Nanobody mutations against a Saccharothrix anti-sigma factor antagonist

The surface this nanobody covers is a largely helical patch on an anti-sigma factor antagonist from Saccharothrix, where aliphatic side chains lie among a few polar ones. Structures and outcomes here come from computation, with no assay behind them.

Target: MLDTSSKNDIVTVEATSYRGVPVLAVCGELDSTTIQPLRTGLSDQLDQRPPGLVLDLSGVTFMGSTGLQALADAIVRSRQSGTVLAVAAGHRAVLLPLGLTGLDGAVVVRPTVHDAVAAVLPR

Starting nanobody: EVQLVESGGGVVQPGGSLRLSCVASRIDYPLLVVAWYRQTPGNQRDWLATIYLFGRTNYADSVKGRFTVSRDNAKNTVYLQMNSLRPEDTALYYCRDILDNYWGQGTLVTVSS

Backbone model:
Amino acid sequence: MLDTSSKNDIVTVEATSYRGVPVLAVCGELDSTTIQPLRTGLSDQLDQRPPGLVLDLSGVTFMGSTGLQALADAIVRSRQSGTVLAVAAGHRAVLLPLGLTGLDGAVVVRPTVHDAVAAVLPR
Amino acid sequence: EVQLVESGGGVVQPGGSLRLSCVASRIDYPLLVVAWYRQTPGNQRDWLATIYLFGRTNYADSVKGRFTVSRDNAKNTVYLQMNSLRPEDTALYYCRDILDNYWGQGTLVTVSS
């Protein structure tokens, strides 16, 4: 088993806005050692009760059980606050674990930020 | 390192019921998607049911209507309720964490008069 000393554990989480929708952009590997910036970013945005929120996972290279739980918690929180949450992801590192866990049926998933923002904007 | 732990197996008469439980050995490992399997000697493990975090379930045709999988997320526990048990349900029952492919040691269910 490789120890954690050989592992790249850099994660960035940046809050931006696109067409008036808050977007959290995540890059890197999401595991138990790197998850806190994402949990903090999600909490900060959801505490504001925005009408829509996009989680941009297009830069995520690995999403473990901790990252999936953080997304599951955000889904529950968004339903309680009336926030429409969408995920932007188009690659296997995110889509496969979303499918295996069924989270892709619990949250809107679109291939790009542009499409995810369109999905959370009012008609 | 995570192991799953099944419990609730035992001996029951045909037509009876049992409830199995599945937990993770580490309290900090969330069970996101769990499947139940059973195995008789000399055979492959047979899939029975899967439950997802928000309650979606799938069942094998052989147990549909008799078995129910459920979860209690506050306790991080998954259950298999087995009703109308038949002698052919006698097997070693396993739970499996689908995300990271962790298994339990199994719990024995014997259905006999």
């Amino acid at each position: 088993m490789l120890d954690t000393s050989s592992k790249n554990d850099i994660v960035t989480v940046e809050a931006t806005s696109y067409r008036g929708v808050p977007v959290l952009a995540v890059c890197g590997e999401l595991d138990s050692t790197t998850i806190q910036p994402l949990r903090t970013g999600l909490s900060d945005q959801l505490d504001q009760r925005p009408p829509g929120l996009v989680l941009d996972l297009s830069g995520v290279t690995f999403m473990g059980s901790t990252g999936l739980q953080a997304l599951a918690d955000a889904i529950v929180r968004s339903r309680q606050s009336g926030t429409v949450l969408a995920v932007a992801a188009g690659h296997r590192a995110v889509l496969l674990p979303l499918g295996l866990t069924g989270l892709d049926g619990a949250v809107v998933v679109r291939p790009t930020v542009h499409d995810a923002v369109a999905a959370v904007l009012p008609r | 390192e995570v192991q799953l732990v099944e419990s609730g197996g035992g001996v029951v008469q045909p037509g009876g019921s049992l409830r199995l439980s599945c937990v993770a050995s580490r309290i900090d490992y969330p069970l996101l998607v769990v499947a139940w399997y059973r195995q008789t000697p000399g055979n492959q493990r047979d899939w029975l049911a899967t439950i997802y975090l928000f309650g979606r379930t799938n069942y094998a045709d052989s147990v549909k209507g008799r078995f129910t999988v459920s979860r209690d997320n506050a306790k991080n526990t998954v259950y298999l309720q087995m009703n109308s048990l038949r002698p052919e349900d006698t097997a070693l029952y396993y739970c499996r964490d689908i995300l990271d492919n962790y298994w339990g040691q199994g719990t024995l269910v014997t259905v006999s008069s």

Numbering is sequential along each chain, without an antibody scheme. Every mutation is in the binder and is judged against the parent, meaning the best design so far.

Trial 1. Assuming the binder acquires V33Q/L99Y, the complex is predicted to be much less stable. In the parent, V33 in CDR1 rests on target T101, while L99 in CDR3 meets target S65, L68 and P97. The variant has no reliable pose. Either a polar amide or a bulky phenol could disturb this aliphatic packing.

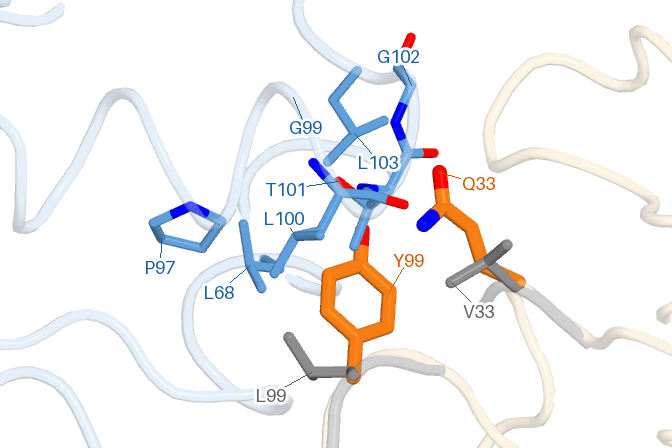
V33Q/L99Y near target L68, P97 and T101, with old side chains gray, new ones orange and target residues blue. Each close-up shows one of several predicted models, with close polar atoms joined by dashes; the description keeps to bonds found in a majority of the models.

Trial 2. Next is L32E, and predicted affinity worsens sharply. This CDR1 leucine sits among target S65, L68, Q69 and T101. With glutamate the model cannot place the binder confidently, plausibly because a carboxylate gives up water here without finding a positive partner.

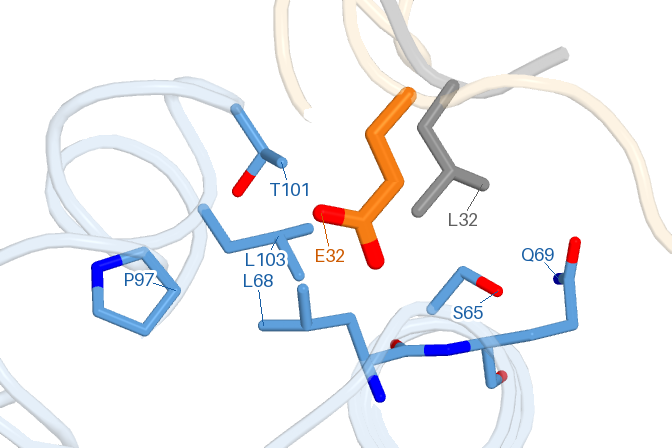
L32E beside target S65, L68, Q69 and T101.

Trial 3. With P30K/L32H introduced, modelled affinity falls steeply. P30 in CDR1 lies against target Q69, and L32 reaches both Q69 and L68. No dependable complex emerges. Losing proline may loosen the loop, or a polar ring may fit the leucine's site badly; the pair cannot tell us which.

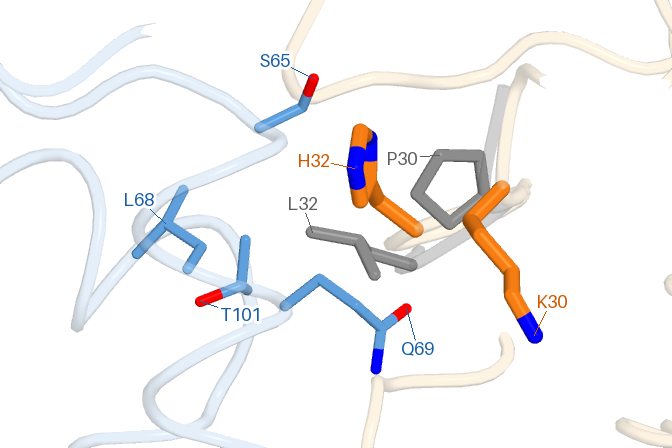
P30K/L32H with target S65, L68, Q69 and T101.

Trial 4. Computed affinity following Y29L/L99W turns out far lower. The CDR1 tyrosine normally touches target S65, as does binder L99, and the variant's placement is uncertain. One mutation removes an aromatic ring while the other brings a large indole toward target L68 and P97. Either could be responsible.

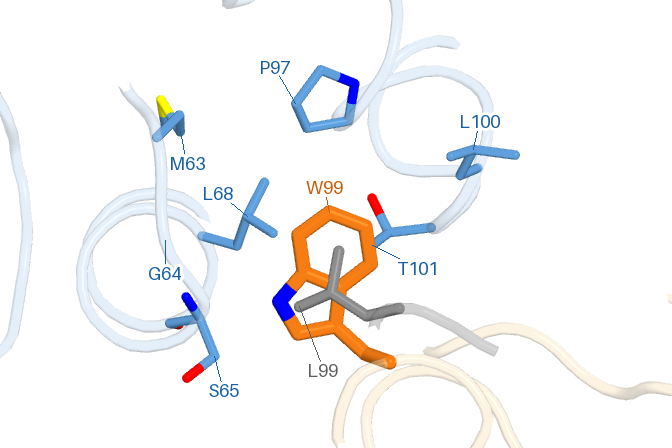
L99W near target S65, L68 and P97.

Trial 5. If the binder undergoes Y52G/F54H, the complex is expected to form much less readily. Both positions are in CDR2: Y52 covers target T101 and G102, and F54 lies on the nonpolar group of A72, I75, V76, L103 and A106. Deleting one ring and making the other polar probably sacrifices hydrophobic burial, though there is no trustworthy pose to inspect.

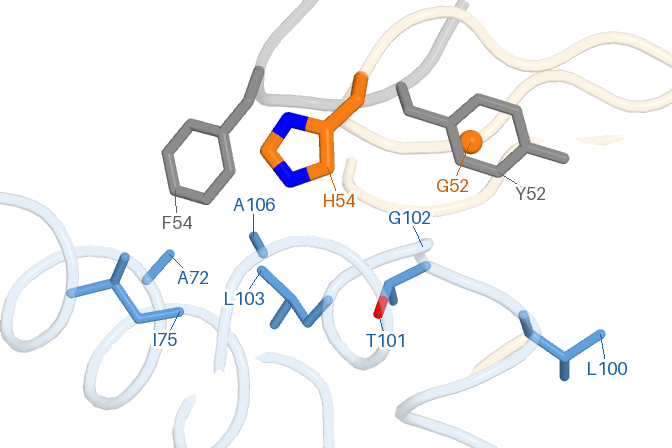
Y52G/F54H facing target A72, I75, T101, G102 and L103.

Trial 6. Given V33W, the modelled complex is far less stable. Valine makes a compact contact with target T101, whereas the tryptophan variant has no convincing binding mode. The likely problem is too little room for an indole.

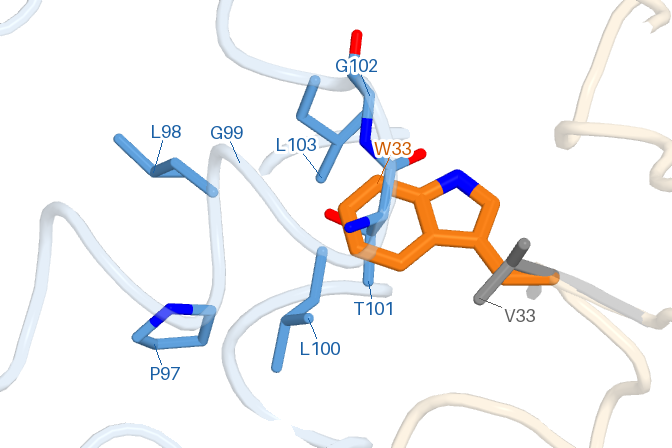
V33W near target L100, T101 and G102.

Trial 7. For L32G/R56E, predicted affinity drops heavily. Glycine removes the side chain that meets target S65, L68, Q69 and T101, and the charge reversal hits a CDR2 residue with no persistent target contact. The pose becomes unreliable. A cavity at 32 is a tempting explanation, but R56E may contribute too.

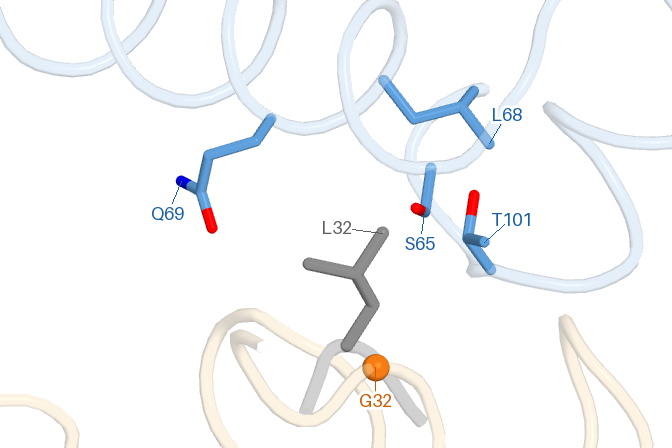
L32G with target S65, L68, Q69 and T101.

Trial 8. With L53G in place, computed affinity falls a long way. This CDR2 leucine only grazes target Q69 and A72, yet without it the binder finds no clear position. Such light contacts hardly explain the loss; glycine may make the loop too flexible.

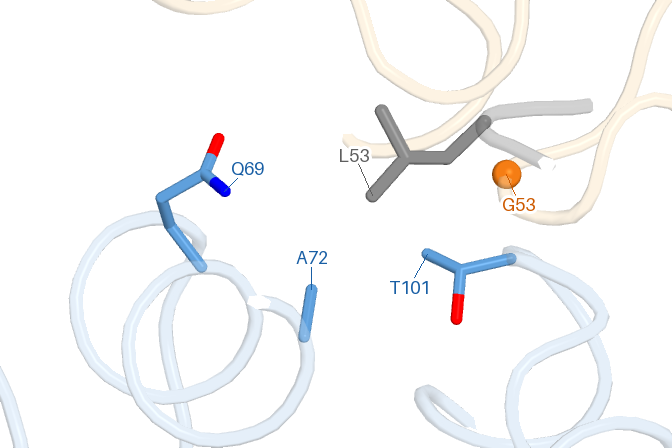
L53G near target Q69, A72 and T101.

Trial 9. Predicted affinity after P30A/V33L comes out lower. The parent uses P30 against target Q69 and V33 against T101, and neither contact can be confirmed in the poorly defined variant complex. Alanine relaxes a backbone restraint and leucine needs more space, so both are suspects.

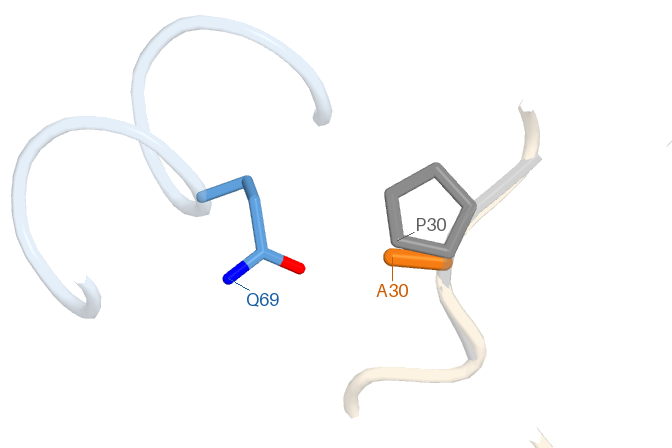
P30A next to target Q69.

Trial 10. If the binder takes V33F, the complex is expected to form far less readily. The valine's contact with target T101 gives way to an uncertain pose. Phenylalanine is smaller than tryptophan and entirely nonpolar, which suggests that hydrophobicity cannot make up for excess bulk here.

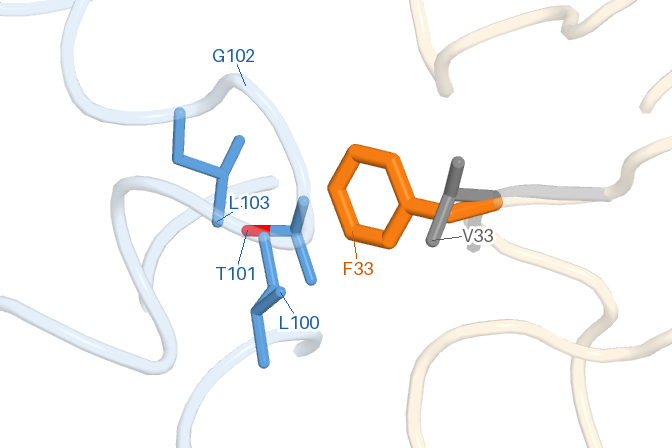
V33F near target L100, T101 and L103.

Trial 11. Assuming V33I, the predicted complex is much less stable. Isoleucine keeps valine's beta branch and adds just one carbon at the position facing target T101, but the model no longer settles on a pose. Space there appears very tight.

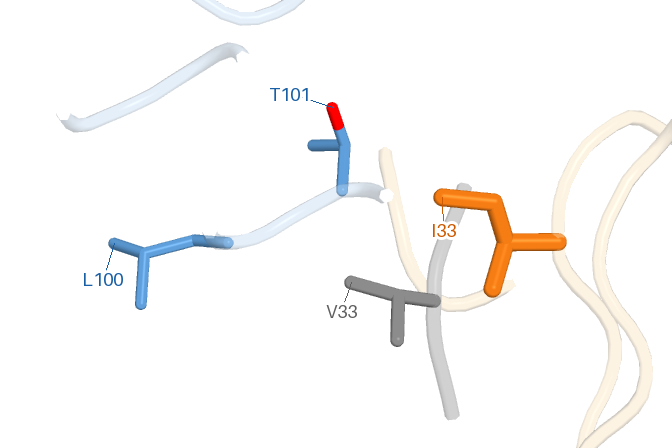
V33I beside target L100 and T101.

Trial 12. The mutation is R56Q, and modelled affinity worsens. This CDR2 arginine has no lasting contact with the target, so the contacts explain neither the decline nor the variant's doubtful placement. An indirect effect on charge or loop shape is possible.

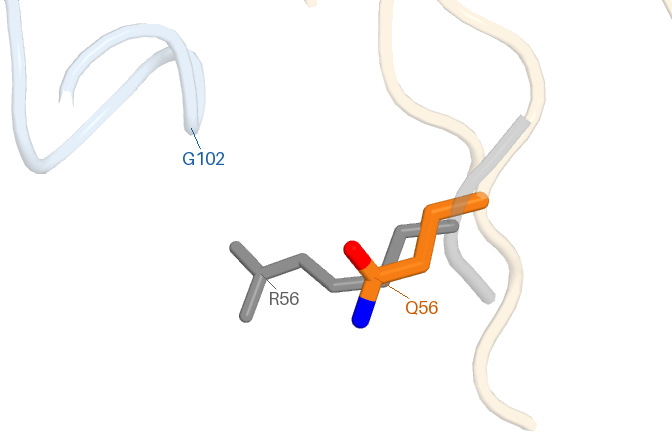
R56Q near target G102.

Trial 13. With L32M introduced, predicted affinity rises. Methionine keeps the contacts with target L68 and T101, gives up S65 and Q69, and reaches A72 and L103. Its flexible, unbranched chain seems to trade polar neighbours for nonpolar ones. This variant becomes the parent.

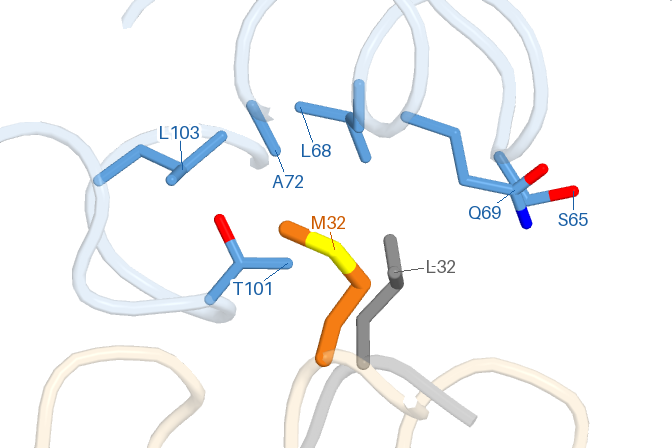
L32M among target S65, L68, Q69, A72, T101 and L103.

Trial 14. Computed affinity following F54V turns out far lower. In the M32 parent, the ring lies on target I75, V76, L103 and A106, and with valine no credible pose remains. In this background, the shorter side chain may be unable to reach enough of that patch.

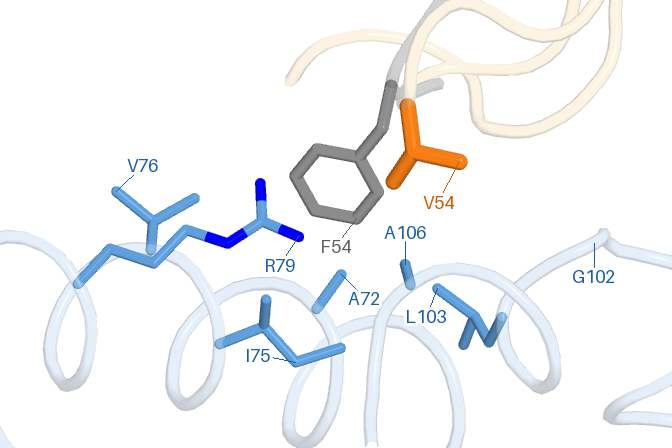
F54V facing target I75, V76, L103 and A106.

Trial 15. If the binder undergoes Y29L, the complex should form much less readily, according to the model. Y29 now leans on target Q69, and leucine leaves the binding mode unresolved. A flat ring may suit this polar edge better, or help shape CDR1. This mutation alone could have accounted for trial 4.

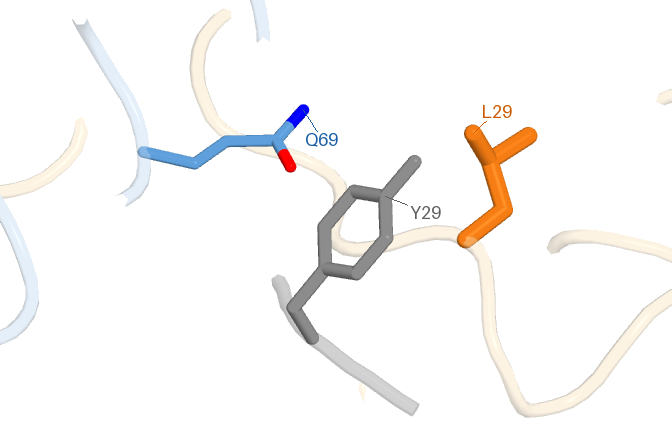
Y29L beside target Q69.

Trial 16. Assuming the binder acquires M32T/V33A, the complex is predicted to be more stable. T32 keeps target L68 and T101, regains S65 and lets go of A72 and L103, while A33 only brushes L100 and T101, where valine packed on T101. Elsewhere, binder P30 picks up Q69, and binder L53 gains A72 plus a hydrogen bond between its backbone and that of T101. Smaller side chains may let the loops seat closer, though neither mutation can be credited alone. Both are carried forward.

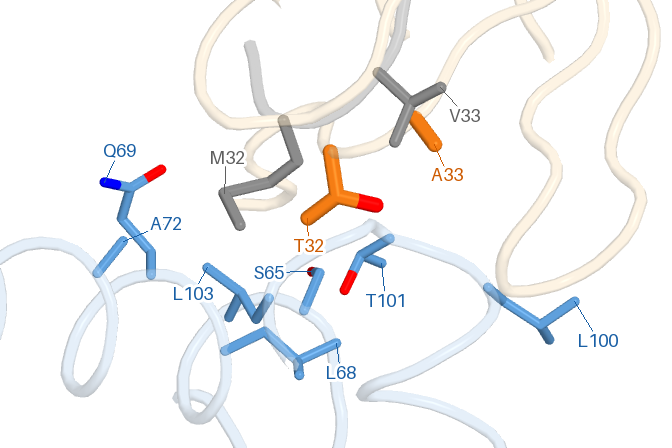
M32T/V33A with target S65, L68, A72, L100, T101 and L103.

Trial 17. Now L99Y by itself: predicted affinity worsens greatly. The CDR3 leucine fits among target S65, L68, P97 and T101, and tyrosine yields no dependable pose. Its long, rigid ring and hydroxyl probably cannot be accommodated in that space.

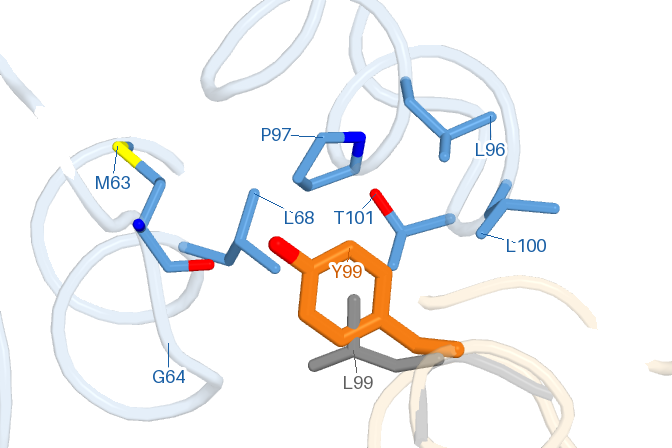
L99Y near target L68, P97, L100 and T101.

Trial 18. With F54V introduced into the T32/A33 parent, modelled affinity rises. Valine retains target A72, L103 and A106 while giving up I75 and V76. Binder A33 now packs on T101, and binder L53 adds L68. The same mutation was heavily penalized in trial 14, so the residues at 32 and 33 matter: perhaps, with L53 already seated, trimming the ring lets CDR2 settle further. This is the new parent.

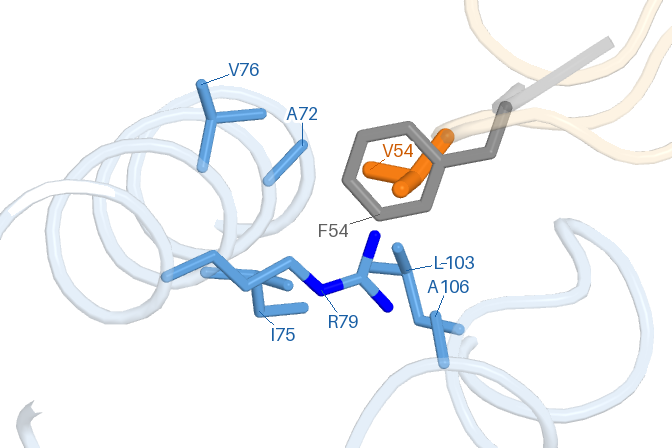
F54V with target A72, I75, V76, L103 and A106.

Trial 19. Predicted affinity following L99I turns out far lower. Leucine still contacts target S65, L68, P97 and T101, but its isomer gives no well-defined complex. Size and hydrophobicity hardly change, so the position of the branch is the likely issue. The parent stays.

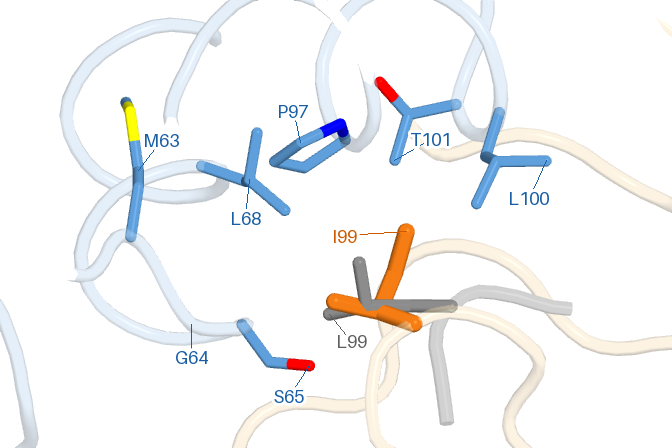
L99I near target S65, L68, P97 and T101.

The best design overall is the one from trial 18. It carries L32T/V33A/F54V relative to the start, has a confidently modelled interface and is predicted to bind far better.

Final nanobody: EVQLVESGGGVVQPGGSLRLSCVASRIDYPLTAVAWYRQTPGNQRDWLATIYLVGRTNYADSVKGRFTVSRDNAKNTVYLQMNSLRPEDTALYYCRDILDNYWGQGTLVTVSS

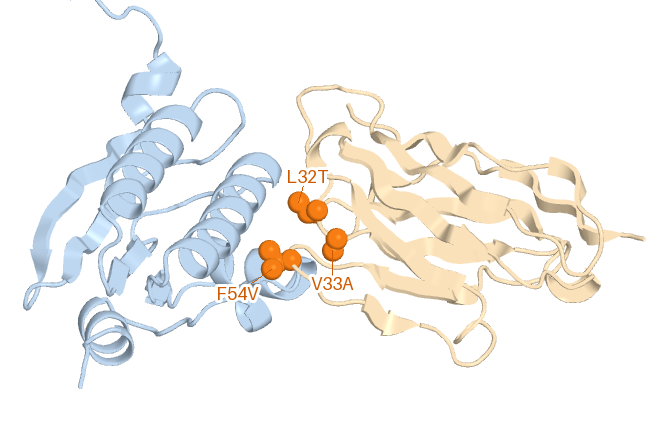
The whole final complex, with the target pale blue, the binder pale orange and side chains that differ from the start as orange spheres.

The predictions favor a close, mostly nonpolar fit around target S65, L68, A72, T101 and L103. In CDR1, they favor keeping Y29 against S65 and P30 against S65, T66 and Q69, with a backbone hydrogen bond from P30 to S65, although the proline was never changed alone. Small residues at 32 and 33, threonine and alanine together, suit the space over T101.

In CDR2, Y52 covers target T101 and G102, while L53 spans L68, Q69, A72, T101 and L103 and hydrogen bonds to the T101 backbone. Position 54 does best with a hydrophobic side chain against A72, L103 and A106: phenylalanine in the M32/V33 background, valine once T32/A33 is present. Arginine is preferred to glutamine at 56, for unclear reasons. In CDR3, I98 touches target L100, and leucine is the favored shape at 99.

The predictions argue against a negative charge at 32, anything larger than valine at 33, glycine at 53, leucine at 29, and aromatic or beta-branched replacements at 99. They also favor retesting a rejected mutation once nearby residues have changed.